User: What are the two sequences?

Advisor: The target is an Initiator Replication family protein from Acinetobacter, possibly a single domain of it: MRELVVKDNALINASYNLDLVEQRLILLAIVEARESGKGINANDPLEVHAEGYINQFGVHRNTAYQALKDACNDLFARQFSYQKINERGNIENYRSRWVSEIGYVDNEAVVKLIFYH

The starting design is a 73-residue minibinder: MSMYERLYRIFYRRIRKIFDRADRRTGRKYSGRDLREIGFELFALREELLRKSGASPEVVERALKDALFEVLK

Co-folded model of the target and the binder:
């Protein structure tokens, strides 16, 4: 095996585009999609409860609710731009994102999201 | 083969291994420790390929997302 593993430096930098809370939110939503039977392409929003985030990752409750709210806004704002060259040879510029819809319900302490696919 | 296609194939193979291993160990009932490990491997893989491929961050992110969702379909 010739692959170099540069984990230590890569790990420090790996989270700067997606914040740690955003990464955890994506993972919890994926798990919810699988456990609920809704699937990753669900039309109904996937639900990620703050209690699940707190319990699974052992974070302080006092900061968890605001961190999830912030992650919702930040994840929705993230876009990745890319280009295609069409059949005429012209450049087409596209943007995409992780979610098509995401929100936080304060009274229920839940994130609801739909993955963009 | 485009950079996107090359990255997609690498991501798909590697992500499938990550989840196959985790699923066999846990029966798809992930603890918080399991989730942290999956997240570490997945997003470290993203950083590894971003650095090694020379591709734009956007191409890497698209390939990652597409491969991840295909594995988990």

Every structure and outcome here is predicted, and none draws on binding measurements.

User: Where does the binder sit?

Advisor: Its second helix lies against target Leu18, Gln23, Leu27, Gln56 and Phe57. Its third helix covers target Phe80, Tyr82, Trp98 and Phe115 and reaches Ile30 and Ile40. From the first helix, binder Asp23 forms a salt bridge with target Arg34. Each round of binder substitutions is compared with the parent, the best design so far.

User: The first round puts lysine in place of Arg46, glutamate in place of Arg51 and phenylalanine in place of Arg62. How does predicted affinity compare with the start?

Advisor: It outperforms the start in the prediction and becomes the parent. In the third helix, binder Arg62 touches target Phe80 and Tyr82 but sits near the like charge of Lys84. Phenylalanine removes that charge and spreads onto target Ser81, Tyr94, Arg95 and Ser96 as well, which plausibly suits this aromatic patch. Binder position 46 trades contact with target Leu18 for a hydrogen bond to Asn17, while position 51 has no lasting contact either way. No single substitution can take the credit.

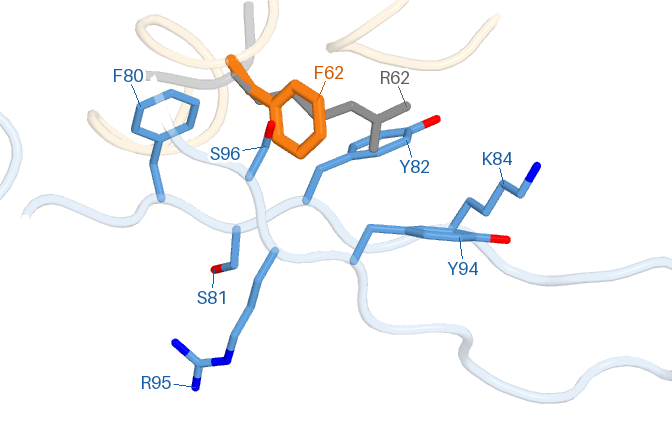
Phenylalanine (orange) in place of Arg62 (gray), with target residues in blue, including Phe80, Tyr82, Lys84 and Tyr94. Here and below, any dashes link polar atoms that lie close in one sampled model; the discussion ignores those that don't recur across predictions.

User: With tyrosine in place of Arg33, does predicted binding go down?

Advisor: Yes, it goes down sharply. Neither side chain at this second-helix position keeps a contact with the target. Elsewhere some contacts form and others lapse, including the bond from binder Lys46 to target Asn17, but they do not clearly explain so large a drop.

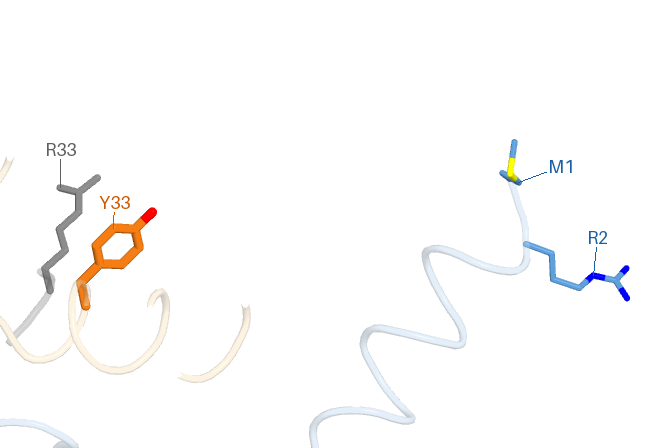
Tyrosine in place of Arg33, with target Met1 and Arg2.

User: Does isoleucine in place of Pro57 make a poorer binder in the model?

Advisor: Yes, it is predicted to be far poorer. Both residues touch target Tyr16, but the pose shifts and binder Glu61 loses its hydrogen bond to target Trp98. Proline restricts the backbone and often suits the start of a helix, so it may help position the third helix.

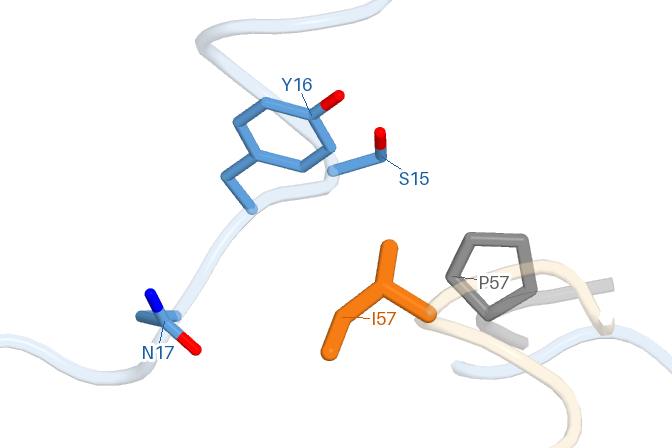
Isoleucine in place of Pro57, with target Ser15, Tyr16 and Asn17.

User: If the binder carried alanine in place of Leu42, would modelled binding get stronger?

Advisor: No, it is expected to weaken. Binder Leu42, in the second helix, only grazes target Leu27, and alanine falls out of reach. Binder Tyr4 and Lys46 also lose their target contacts, so the leucine may be supporting the binder's own helices.

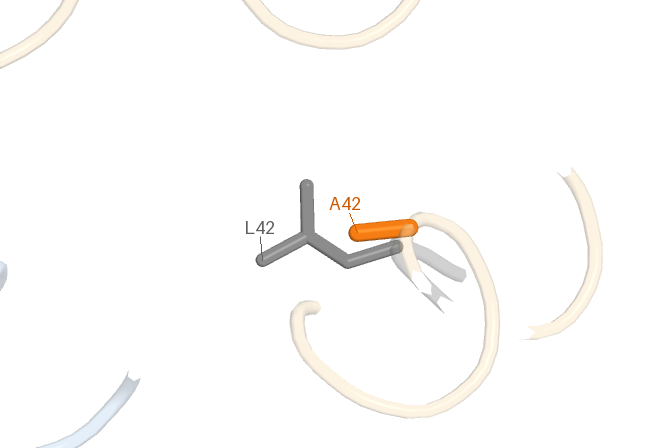
Alanine in place of Leu42, with the old binder overlaid on the new pose and no target residue near enough to draw.

User: Any predicted benefit from aspartate in place of Phe19?

Advisor: None, it is a predicted liability. In the first helix, binder Phe19 rests against target Ile30. Aspartate forms a salt bridge with target Arg34 instead, but the pose moves and binder Phe43 leaves target Leu18. The new charge pair apparently does not make up for the lost hydrophobic contact.

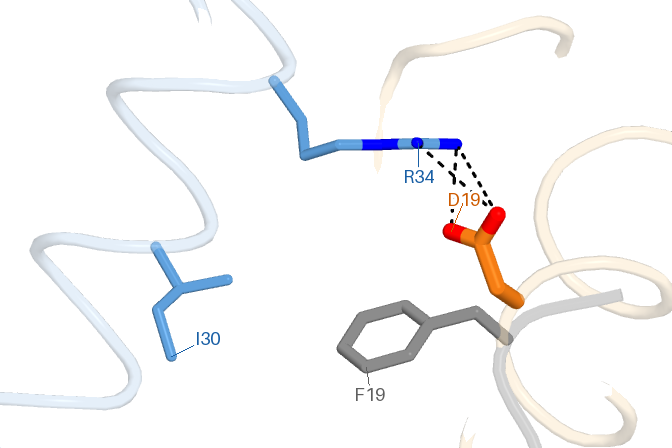
Aspartate in place of Phe19, with target Ile30 and Arg34.

User: How do leucine in place of Arg28, tyrosine in place of Phe40 and tyrosine in place of Glu61 together compare with the parent?

Advisor: The variant is predicted to fall far short, and it has no reliable placement on the target. In the parent, binder Arg28 lies near target Arg34, binder Phe40 has no stable contact, and binder Glu61 touches target Phe80 and hydrogen-bonds to Trp98. Losing that bond could matter, but the substitutions cannot be separated.

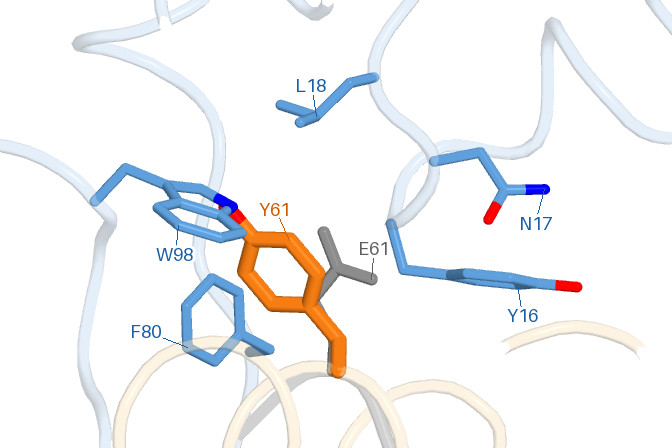
Tyrosine in place of Glu61, overlaid on the parent's pose, with target Tyr16, Leu18, Phe80 and Trp98.

User: With glycine in place of Arg28, glutamine in place of Lys46 and arginine in place of Phe62, does computed binding drop?

Advisor: Yes, the prediction drops steeply, and the binding arrangement becomes uncertain. The binder gives up the ring that covers target Phe80, Tyr82 and Tyr94 and the lysine that bonds to Asn17, while glycine may loosen its loop. The starting design holds a pose with Arg62, so that reversal alone may not explain the result.

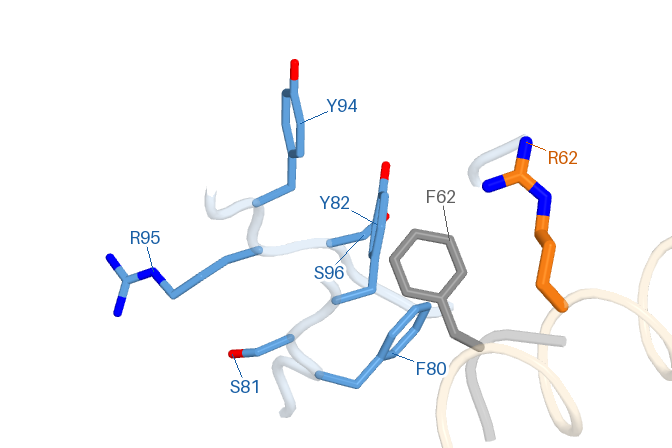
Arginine in place of Phe62, with target Phe80, Tyr82 and Tyr94.

User: Is the variant with methionine in place of Phe69 a poorer predicted binder?

Advisor: No, it is predicted to be a far better one, and it becomes the parent. Late in the third helix, binder Phe69 meets target Trp98, Phe115, Tyr116 and His117. Methionine keeps Phe115 and reaches Ile40. A flexible hydrophobic chain may fit here more comfortably than a rigid ring, even though it touches less of the target.

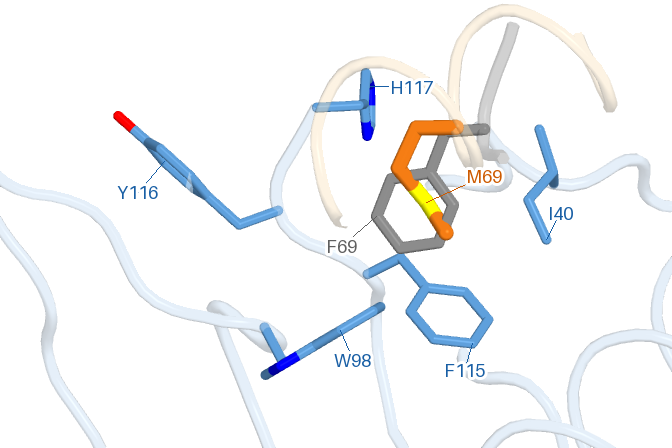
Methionine in place of Phe69, with target Ile40, Trp98, Phe115 and His117.

User: Would proline in place of Arg36, isoleucine in place of Gly39 and lysine in place of Phe62 strengthen modelled binding?

Advisor: No, it is expected to weaken greatly, and no dependable pose emerges. Binder Arg36 bonds to the backbone of target Gln56 and touches Phe57. Proline cannot donate that bond and may disturb the second helix. Isoleucine adds bulk where binder Gly39 skims target Leu27, and lysine replaces the ring on the aromatic patch. Any of these could contribute.

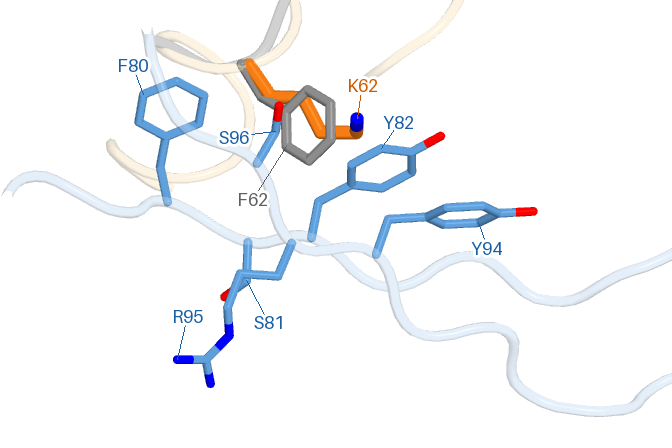
Lysine in place of Phe62, overlaid on the parent's pose, with target Phe80, Tyr82 and Tyr94.

User: Any binding benefit predicted from tyrosine in place of Leu35?

Advisor: No, it is computed to be a liability. From the second helix, binder Leu35 contacts target Val31, Gln56 and Phe57. Tyrosine keeps these and adds target Leu27 and Leu28, so wider contact is not enough. Its bulk or its polar hydroxyl may sit poorly on this largely hydrophobic surface.

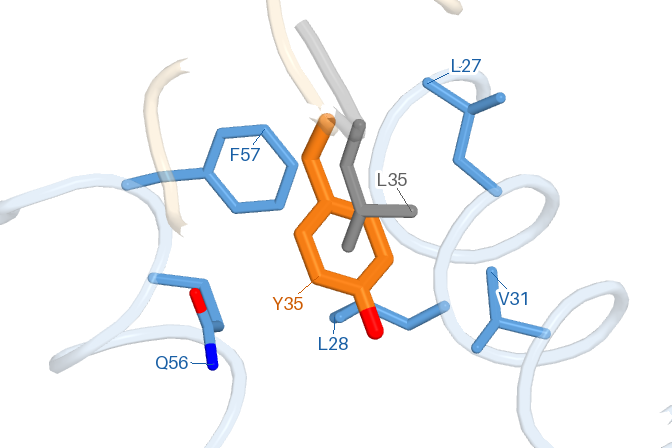
Tyrosine in place of Leu35, with target Leu27, Leu28, Val31, Gln56 and Phe57.

User: How does predicted affinity compare with glutamine in place of Phe19, asparagine in place of Asp23 and alanine in place of Glu47?

Advisor: It falls far below the parent's in the prediction, and the binder's position is unresolved. Neutral asparagine cannot keep the salt bridge from binder Asp23 to target Arg34, and glutamine replaces a ring that brushes target Ile30 and Arg34. Binder Glu47 has no persistent contact. The first-helix changes are the likelier causes, though neither is isolated.

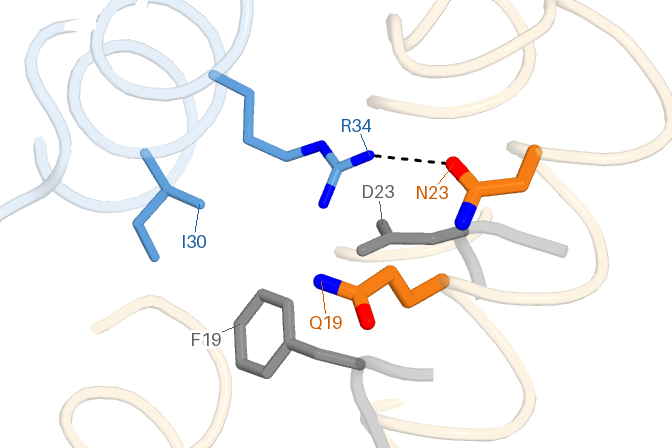
Glutamine in place of Phe19 and asparagine in place of Asp23, with target Ile30 and Arg34.

User: Does modelled binding go down with tyrosine in place of Phe43?

Advisor: Yes, the modelled loss is large. Binder Phe43, in the second helix, lies against target Leu18 and Gln23, whereas tyrosine holds no lasting contact. Binder Arg36 also loses its bond to the backbone of target Gln56. Only a hydroxyl is added, which suggests that this spot lacks room or a partner for it.

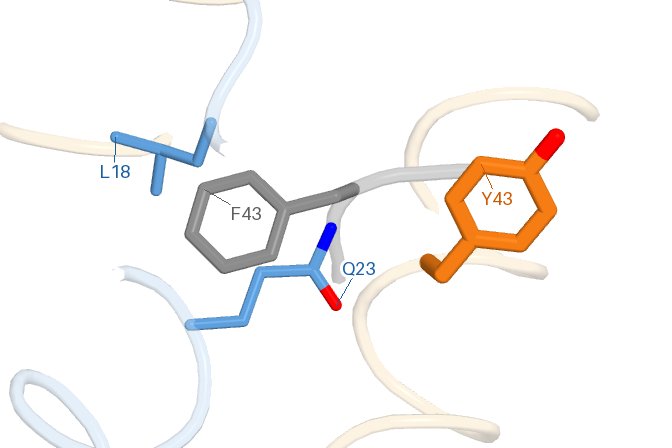
Tyrosine in place of Phe43, with target Leu18 and Gln23.

User: Do asparagine in place of Phe19, lysine in place of Arg28 and aspartate in place of Lys65 make a poorer predicted binder?

Advisor: Yes, a far poorer one in the prediction, with no trustworthy pose. From the third helix, binder Lys65 lies along target Phe80 and Trp98 and hydrogen-bonds to Ser96 and the Tyr116 backbone. Aspartate is short and oppositely charged, so probably cannot do the same. Binder position 19 also loses its ring, while position 28 stays positive, and the blame cannot be assigned.

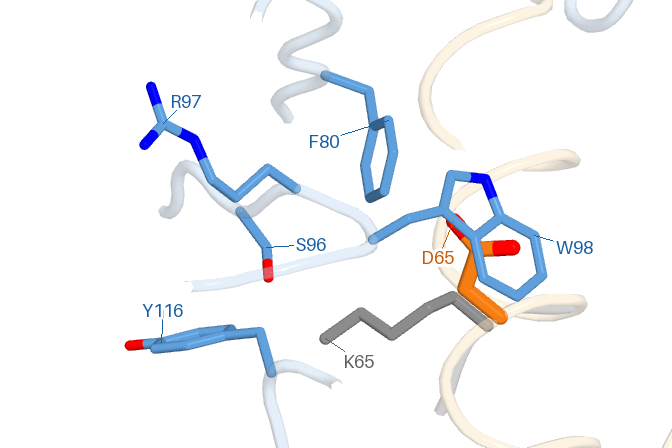
Aspartate in place of Lys65, overlaid on the parent's pose, with target Phe80, Ser96, Trp98 and Tyr116.

User: Would computed binding get stronger with aspartate in place of Glu47, proline in place of Leu64 and glutamate in place of Lys73?

Advisor: No, it is predicted to weaken severely, and the model settles on no clear arrangement. Binder Leu64 rests on target Trp98, the terminal Lys73 touches target Asn41, and binder Glu47 makes no regular contact. Proline in the middle of the third helix is the natural suspect, but that is an inference.

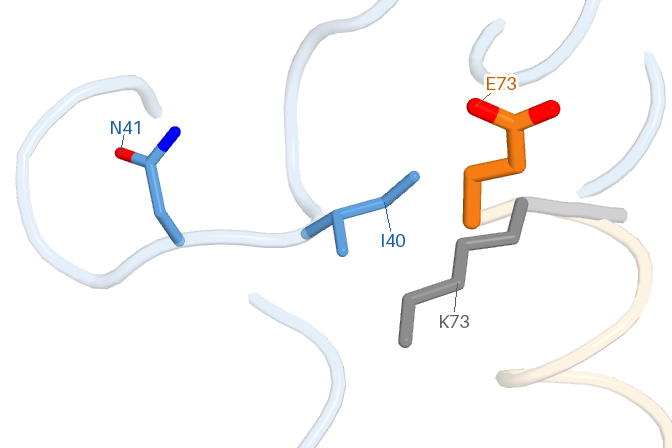
Glutamate in place of Lys73, with target Ile40 and Asn41.

User: Any predicted benefit from phenylalanine in place of Lys65 alone?

Advisor: None, it is a severe predicted liability, leaving the pose in doubt. A ring might seem to suit target Phe80 and Trp98, but it cannot make lysine's hydrogen bonds to target Ser96 and the Tyr116 backbone. The position appears to need both a slender chain and a bond-donating tip.

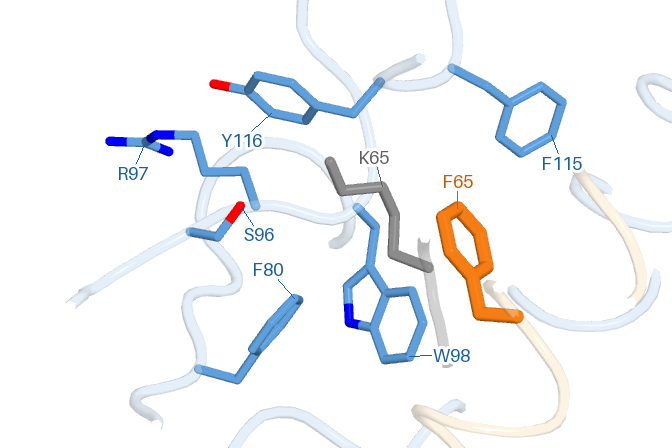
Phenylalanine in place of Lys65, with target Phe80, Ser96, Trp98 and Tyr116.

User: How does glutamate in place of Arg28 compare with the parent in modelled affinity?

Advisor: It is predicted to outperform the parent and takes over that role. In the loop after the first helix, binder Arg28 sits near the positive target Arg34. Glutamate likely relieves that repulsion, though it forms no salt bridge and only brushes target Glu35. Binder Lys29 now meets target Glu35, and binder Arg36 adds a hydrogen bond to target Gln56 as binder Gly32 loses one. The earlier neutral replacements came with other substitutions, so they do not test this explanation.

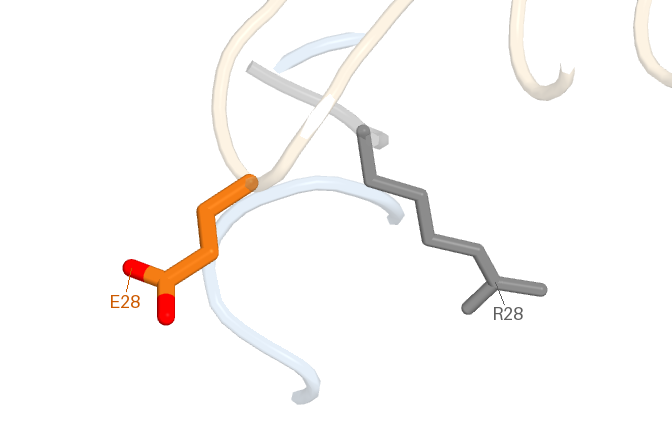
Glutamate in place of Arg28, with the old binder overlaid on the new pose and no target residue near enough to draw.

User: With aspartate in place of Glu70, does predicted binding go down?

Advisor: No, it stays about level in the prediction, and the parent is kept. Near the end of the third helix, binder Glu70 has no sustained contact. Aspartate gains a hydrogen bond to target His117, while binder Phe19 slips off target Ile30. The changes may offset each other, or a bond at the edge may add little.

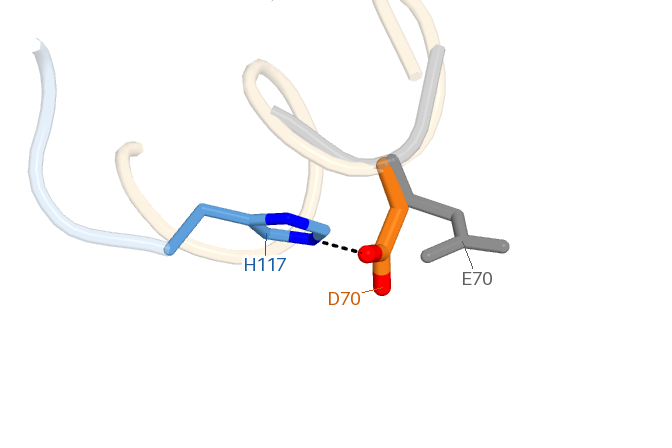
Aspartate in place of Glu70, with target His117.

User: Which design is best overall?

Advisor: The one carrying Glu28, Lys46, Glu51, Phe62 and Met69, which has a confidently modelled interface and is predicted to bind far better than the start: MSMYERLYRIFYRRIRKIFDRADRRTGEKYSGRDLREIGFELFALKEELLEKSGASPEVVEFALKDALMEVLK

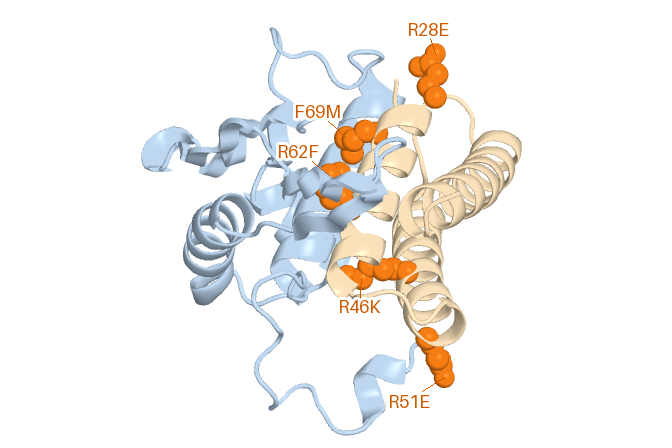
The whole final complex, with the target pale blue, the binder pale orange and the side chains that differ from the start as orange spheres.

User: What does this target want from a binder?

Advisor: The predictions favor a third helix fitted to the target's aromatic surface. Binder Lys65 bonds to target Ser96 and the Tyr116 backbone, binder Glu61 and Leu64 meet target Trp98, and a flexible methionine at 69 lies against target Ile40 and Phe115. Proline is preferred at 57. Phenylalanine at 62 appears to suit target Phe80, Tyr82 and Tyr94, though it is never tested alone.

In the second helix, they favor hydrophobic residues without a hydroxyl, namely Leu35, Leu42 and Phe43, along with Arg33 and with Arg36 bonding to target Gln56. Around target Arg34, they favor binder Asp23 and Glu28, with Phe19 staying hydrophobic beside target Ile30.

They weigh against positive charge at binder position 28, a ring at 65, tyrosine at 33, 35 or 43, and, less certainly, new prolines within helices. An added contact or salt bridge does not by itself improve predicted binding.